Q: What surface does this minibinder cover on its target, a bacterial Ig-like domain-containing protein from Pseudomonas?

A: It lies across several beta strands and their neighbouring loops, where exposed hydrophobic side chains sit among acidic ones. All the structures and binding effects here come from computation, not from experiment.

Q: The target sequence is: MKKMTAEKNDLPVPVIIEPAEGATVGRRPLISGTAEPAGDIVEVFKVAGTQLLRATVAADGLWSGALENLATGQHTITAKLVRGNQSSAWSPQRSFTVE

The starting binder, 64 residues long, is: NPEYAVDSRIFRRRVRRLRRLMEAEGEMTPEIRRLFRRIARAKSDREARALMRRIVRLQRELRQ

How do they meet?

A: Through the binder's first and third helices. From helix 1, F11, R14, L18, L21 and R17 run along the target's D60, L62, T34, I17 and E18. From helix 3, M52 and V56 rest against the region around the target's G61, while R57 and R60 pair with its E36. Each variant is compared with the parent sequence, meaning the best design so far.

Q: What does M52Q do?

A: It brings a large predicted loss. In the parent sequence, M52 of helix 3 lies against the target's D60 and L62, whereas the variant has no reliable placement. Glutamine is similar in length but ends in a polar amide, which probably makes a poor partner for leucine.

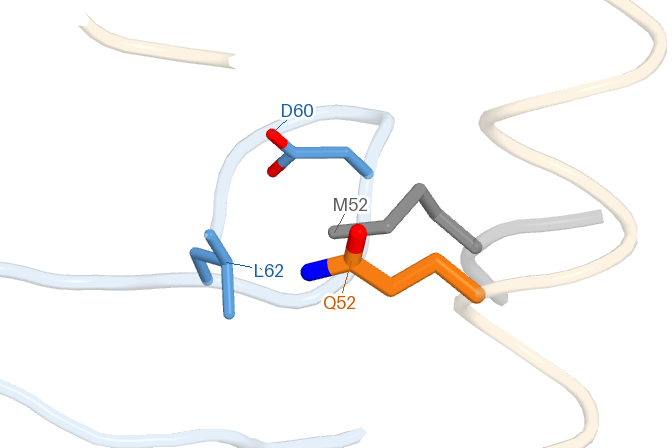
M52Q beside the target's D60 and L62, with the old side chain in gray, the new one in orange and target residues in blue. These views use one predicted model apiece and draw its polar contacts as dashes; the discussion ignores those that don't recur across predictions.

Q: And R17N, in helix 1?

A: The modelled interface deteriorates. The salt bridge from R17 to the target's E18 becomes a hydrogen bond, and the binder shifts. Its R13 and R14 now pair with E18, and F11 moves from D60 to L62, but L21 loses E18 and E25 loses I17. A short, neutral amide seems an inadequate substitute for arginine here, even with neighbours stepping in.

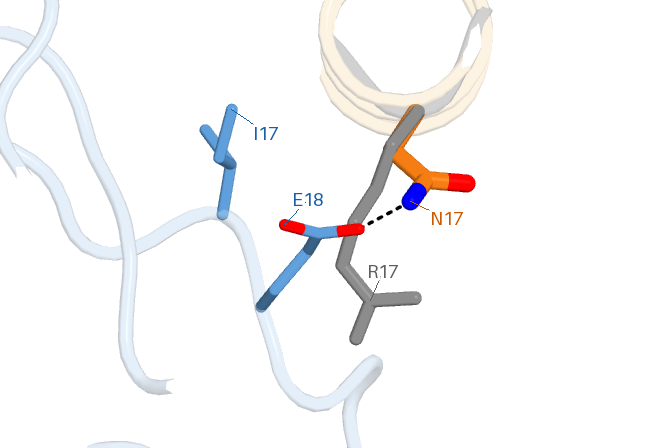
R17N with the target's I17 and E18, the old binder superimposed on the new pose.

Q: How does M22K fare?

A: The predicted loss is large, with no dependable binding arrangement left. M22, in helix 1, only grazes the target's I17, so its contacts do not explain this. Methionine may help hold the binder's helices together, a job for which charged lysine is poorly suited.

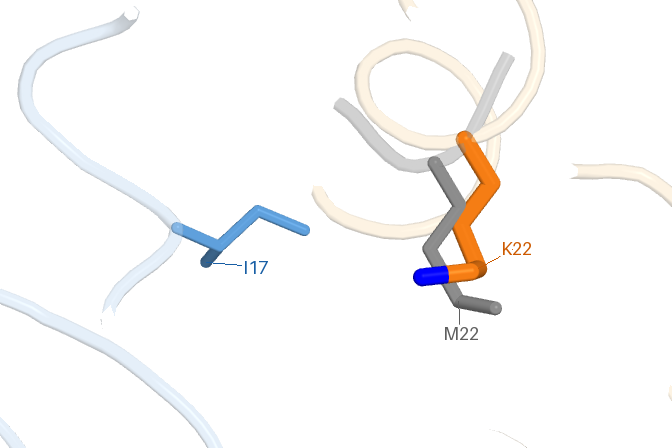
M22K near the target's I17, the variant overlaid on the earlier design's pose.

Q: What about its neighbour, with L21E?

A: The modelled interface deteriorates sharply. The binder's L21 sits against I17 and E18 on a target strand, and with glutamate there the complex cannot be modelled with confidence. A negative charge beside both a hydrophobic side chain and another acid is a plausible cause.

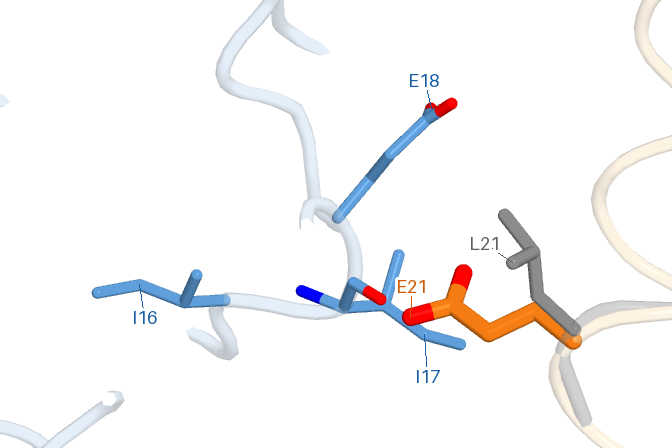
L21E with the target's I16, I17 and E18, the variant overlaid on the earlier design's pose.

Q: What comes of R57V, in helix 3?

A: A predicted loss. Valine still touches the target's loop residue E36, but cannot form the salt bridge that R57 makes with it. The binder's R60 adds packing against E36, apparently too little to replace the missing charge pair.

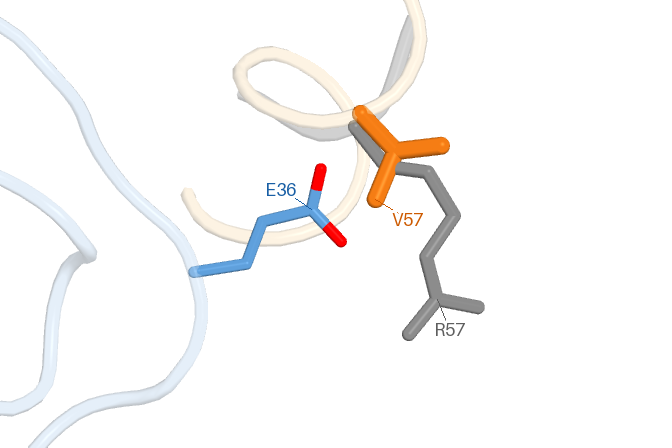
R57V next to the target's E36.

Q: And V56M?

A: This gives a large predicted loss and no trustworthy pose. V56, in helix 3, nestles against the target's T34, A35 and G61. Glycine has no side chain, so the helix can approach closely there. Methionine is still hydrophobic, but probably too long for the space.

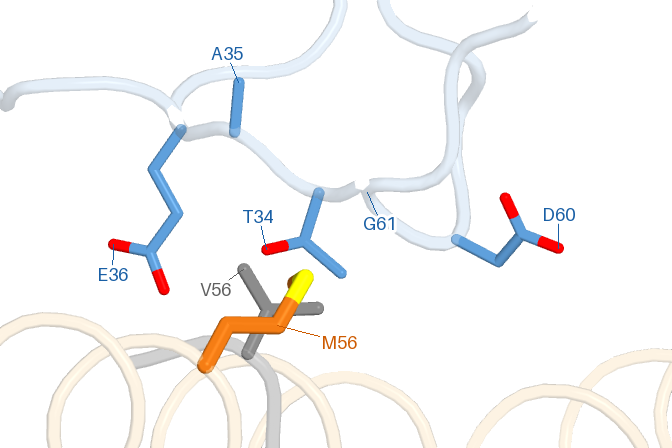
V56M with the target's T34, A35, E36, D60 and G61.

Q: What happens with R57Y?

A: The modelled interface deteriorates severely. Arginine's pairing with the target's E36 is gone, and the binder finds no convincing position. Valine also removes the charge and costs less, so the rigid bulk of tyrosine may be an additional problem.

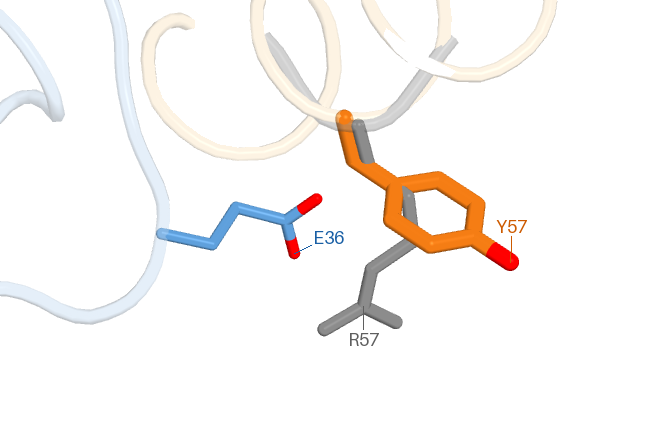
R57Y by the target's E36, the variant overlaid on the earlier design's pose.

Q: What does R63V do, near the end of helix 3?

A: The modelled interface improves, and this variant becomes the parent sequence. R63 touches the target's V15 but also brings its positive charge near the target's R94. Valine keeps the V15 contact without that repulsion, which may account for the gain in this pose. Elsewhere, the binder's R53 stops packing against D60.

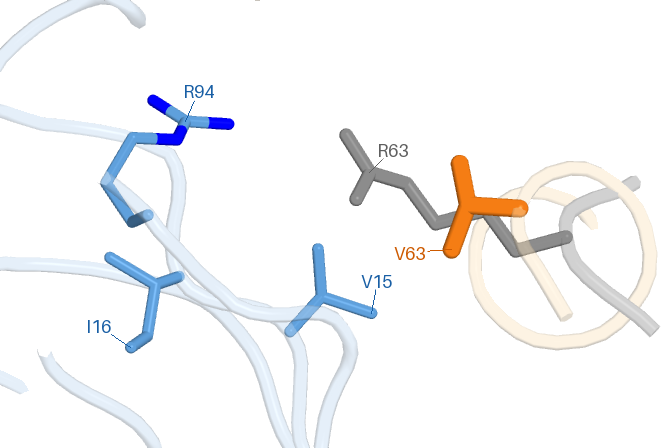
R63V with the target's V15, I16 and R94.

Q: On that background, how does R57D fare?

A: There is a large predicted loss. In this parent sequence R57 rests against the target's E36, and aspartate puts a like charge beside that acid. The binder's R60 gains backbone hydrogen bonds to the target's V13 and T34, but F11 loses D60, L18 loses T34 and V56 loses A35. Repulsion probably unsettles the wider interface.

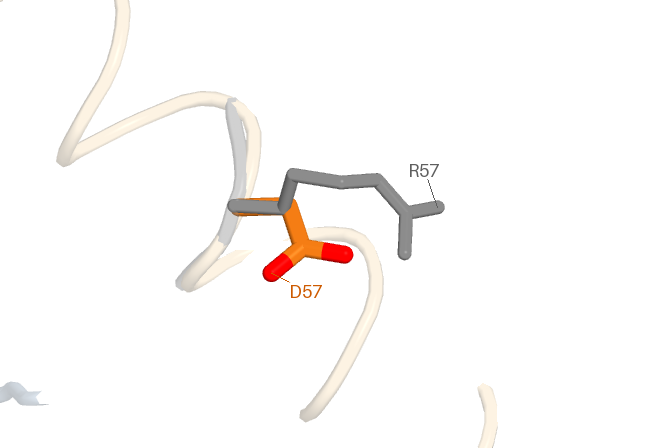
R57D, the old binder superimposed on the new pose, with no target residue near enough to draw.

Q: And R14I, in helix 1?

A: A predicted gain, so it joins R63V in the parent sequence. R14 forms a salt bridge with the target's D60 and touches L62. Isoleucine gives up the bridge but lies against both I17 and L62, a hydrophobic pair that suits its branched side chain.

The binder also shifts. In its opening loop, Y4 meets the target's D60, while A5 touches W63 and makes a backbone hydrogen bond to S64. Meanwhile F11 loses D60, L18 loses T34 and L21 loses I17. The gain may reflect this whole rearrangement as much as the isoleucine's own contacts.

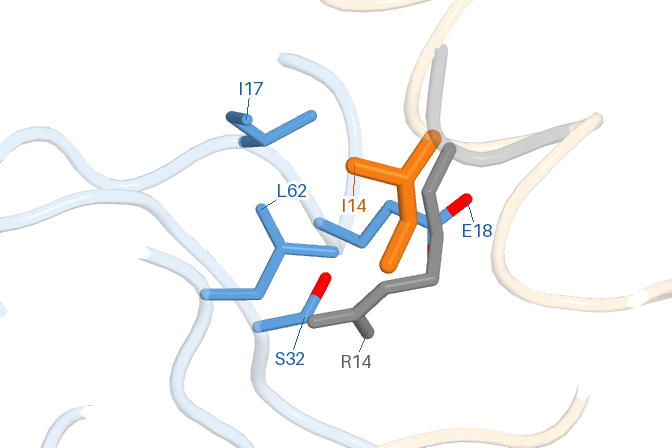
R14I with the target's I17, E18, S32 and L62, the old binder superimposed on the new pose.

Q: What about L21Q?

A: The modelled interface holds about level, and the mutation is not kept. In the shifted pose, L21 merely brushes the target's V15 and I16. Glutamine hydrogen-bonds to R94 and the backbone of I16, while the binder's I14 loses I17, so the changes may cancel. Unlike the earlier glutamate, this side chain is neutral, but the parent sequence differs too, so charge alone cannot be blamed for the contrast.

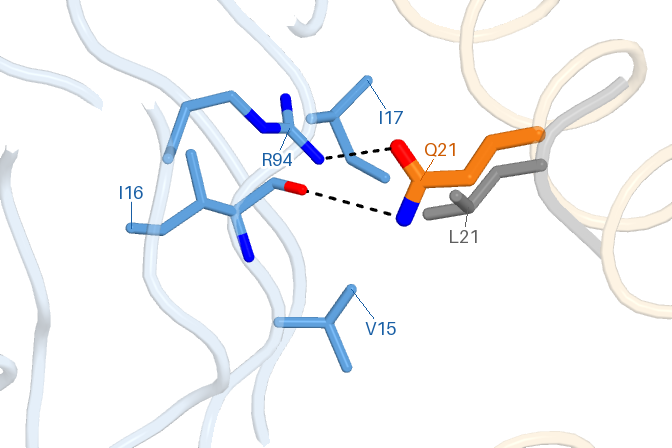
L21Q with the target's V15, I16, I17 and R94.

Q: How does V56S turn out?

A: The predicted loss is large, and the binder's placement becomes uncertain. Serine is smaller and more polar than valine, and probably cannot fill the spot against the target's T34, A35 and G61. Taken with methionine, this suggests that both size and hydrophobicity matter here.

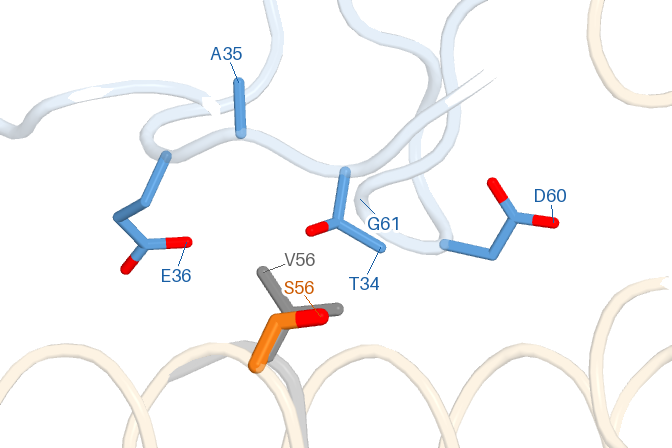
V56S with the target's T34, A35, E36, D60 and G61, the variant overlaid on the earlier design's pose.

Q: And P2N, in the opening loop?

A: The prediction is essentially unchanged, so the parent sequence stays. Proline skims the target's A58 and A59, and asparagine skims only A58. The binder's R60 gains a hydrogen bond to the backbone of V13, while L18 loses I17. Position 2 appears peripheral.

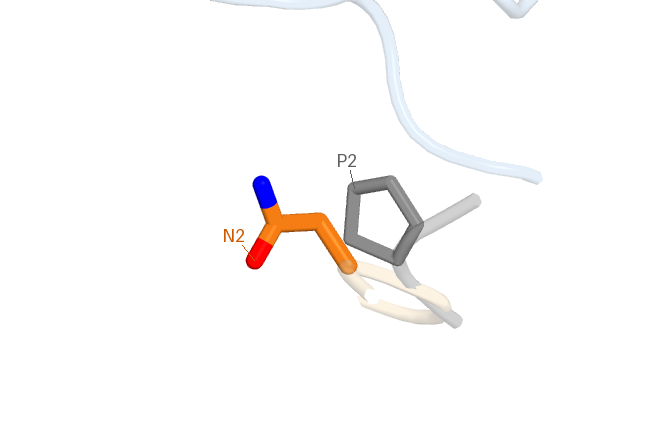
P2N, with no target residue near enough to draw.

Q: What does R13E do?

A: It causes a predicted loss. In the current pose, R13 of helix 1 lies against the target's E18 and forms a salt bridge with it. Glutamate keeps no lasting contact with the target, as might be expected when one acid faces another.

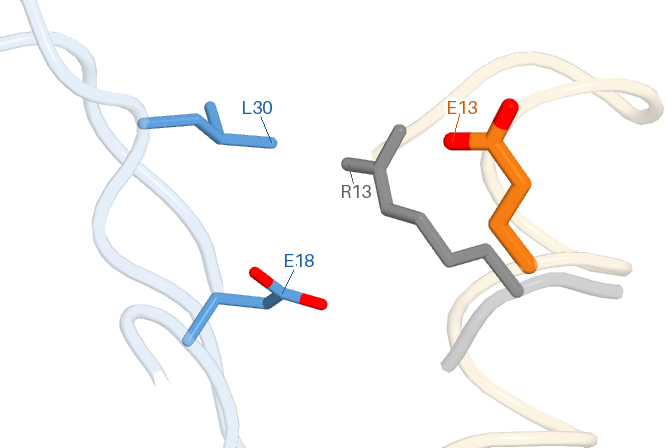
R13E with the target's E18 and L30.

Q: What about M52H?

A: The modelled interface deteriorates greatly, leaving no credible pose. The binder's M52 rests against the target's L62, and histidine replaces its flexible hydrophobic chain with a rigid, polar ring. As with glutamine, the likely problem is polarity where a nonpolar surface needs covering.

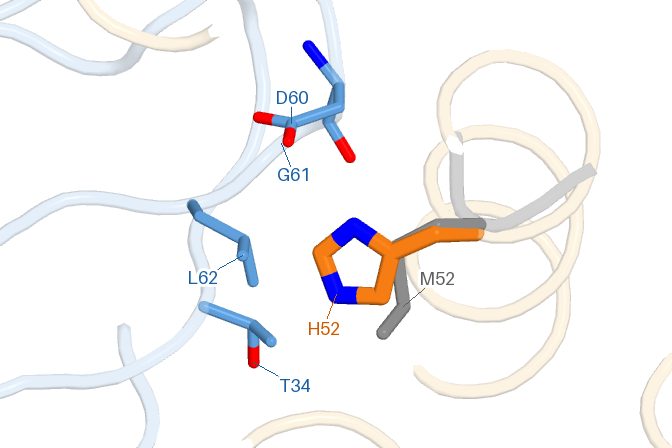
M52H with the target's T34, D60, G61 and L62, the variant overlaid on the earlier design's pose.

Q: And V63R, which restores the starting residue?

A: The modelled interface improves, and the mutation is kept. In this parent sequence, V63 has no persistent contact with the target. Arginine lightly touches V15, with no sign of its earlier closeness to R94. The binder's V56 gains contact with E36 and R60 forms a salt bridge to it, while I10 loses the target's L30. Valine is favored before R14I and arginine after it, which suggests that the preference depends on the pose.

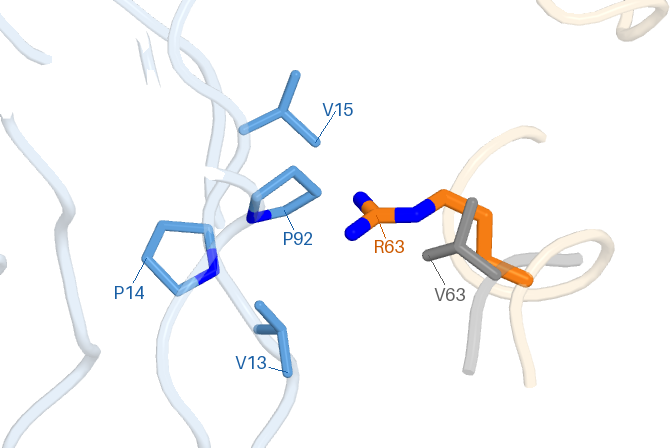
V63R with the target's V13, P14, V15 and P92.

Q: Which design is best overall?

A: This latest one, with a large predicted gain over the start and a confidently modelled interface. Since position 63 is arginine again, it differs from the start only by R14I.

Its sequence is: NPEYAVDSRIFRRIVRRLRRLMEAEGEMTPEIRRLFRRIARAKSDREARALMRRIVRLQRELRQ

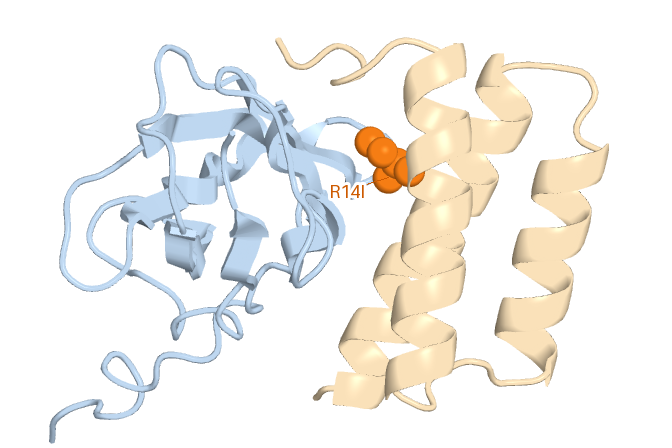
The whole final complex, with the target in pale blue, the binder in pale orange and the changed side chain, from R14I, as orange spheres.

Q: What does this target want from a binder?

A: The predictions favor a hydrophobic centre with positive charges around it. In the centre, the binder's I14 spans the target's I17 and L62, supported by F11 and L18. Position 52 favors flexible, nonpolar methionine against L62, and position 56 favors compact valine by T34 and G61. Around them, the binder's R13 and R17 pair with E18, R57 and R60 with E36, and R49 with D60, while Y4 and A5 extend the contact from D60 to S64.

The predictions disfavor polar replacements at binder position 52, a longer or a small polar side chain at 56, lysine at 22, and trading away the arginines at 13, 17 or 57. Acids facing the target's E18 or E36 are best avoided, including glutamate at 21 in the starting pose. Position 2 tolerates asparagine and, after the shift, position 21 tolerates glutamine, while the choice at 63 depends on how the rest of the binder sits.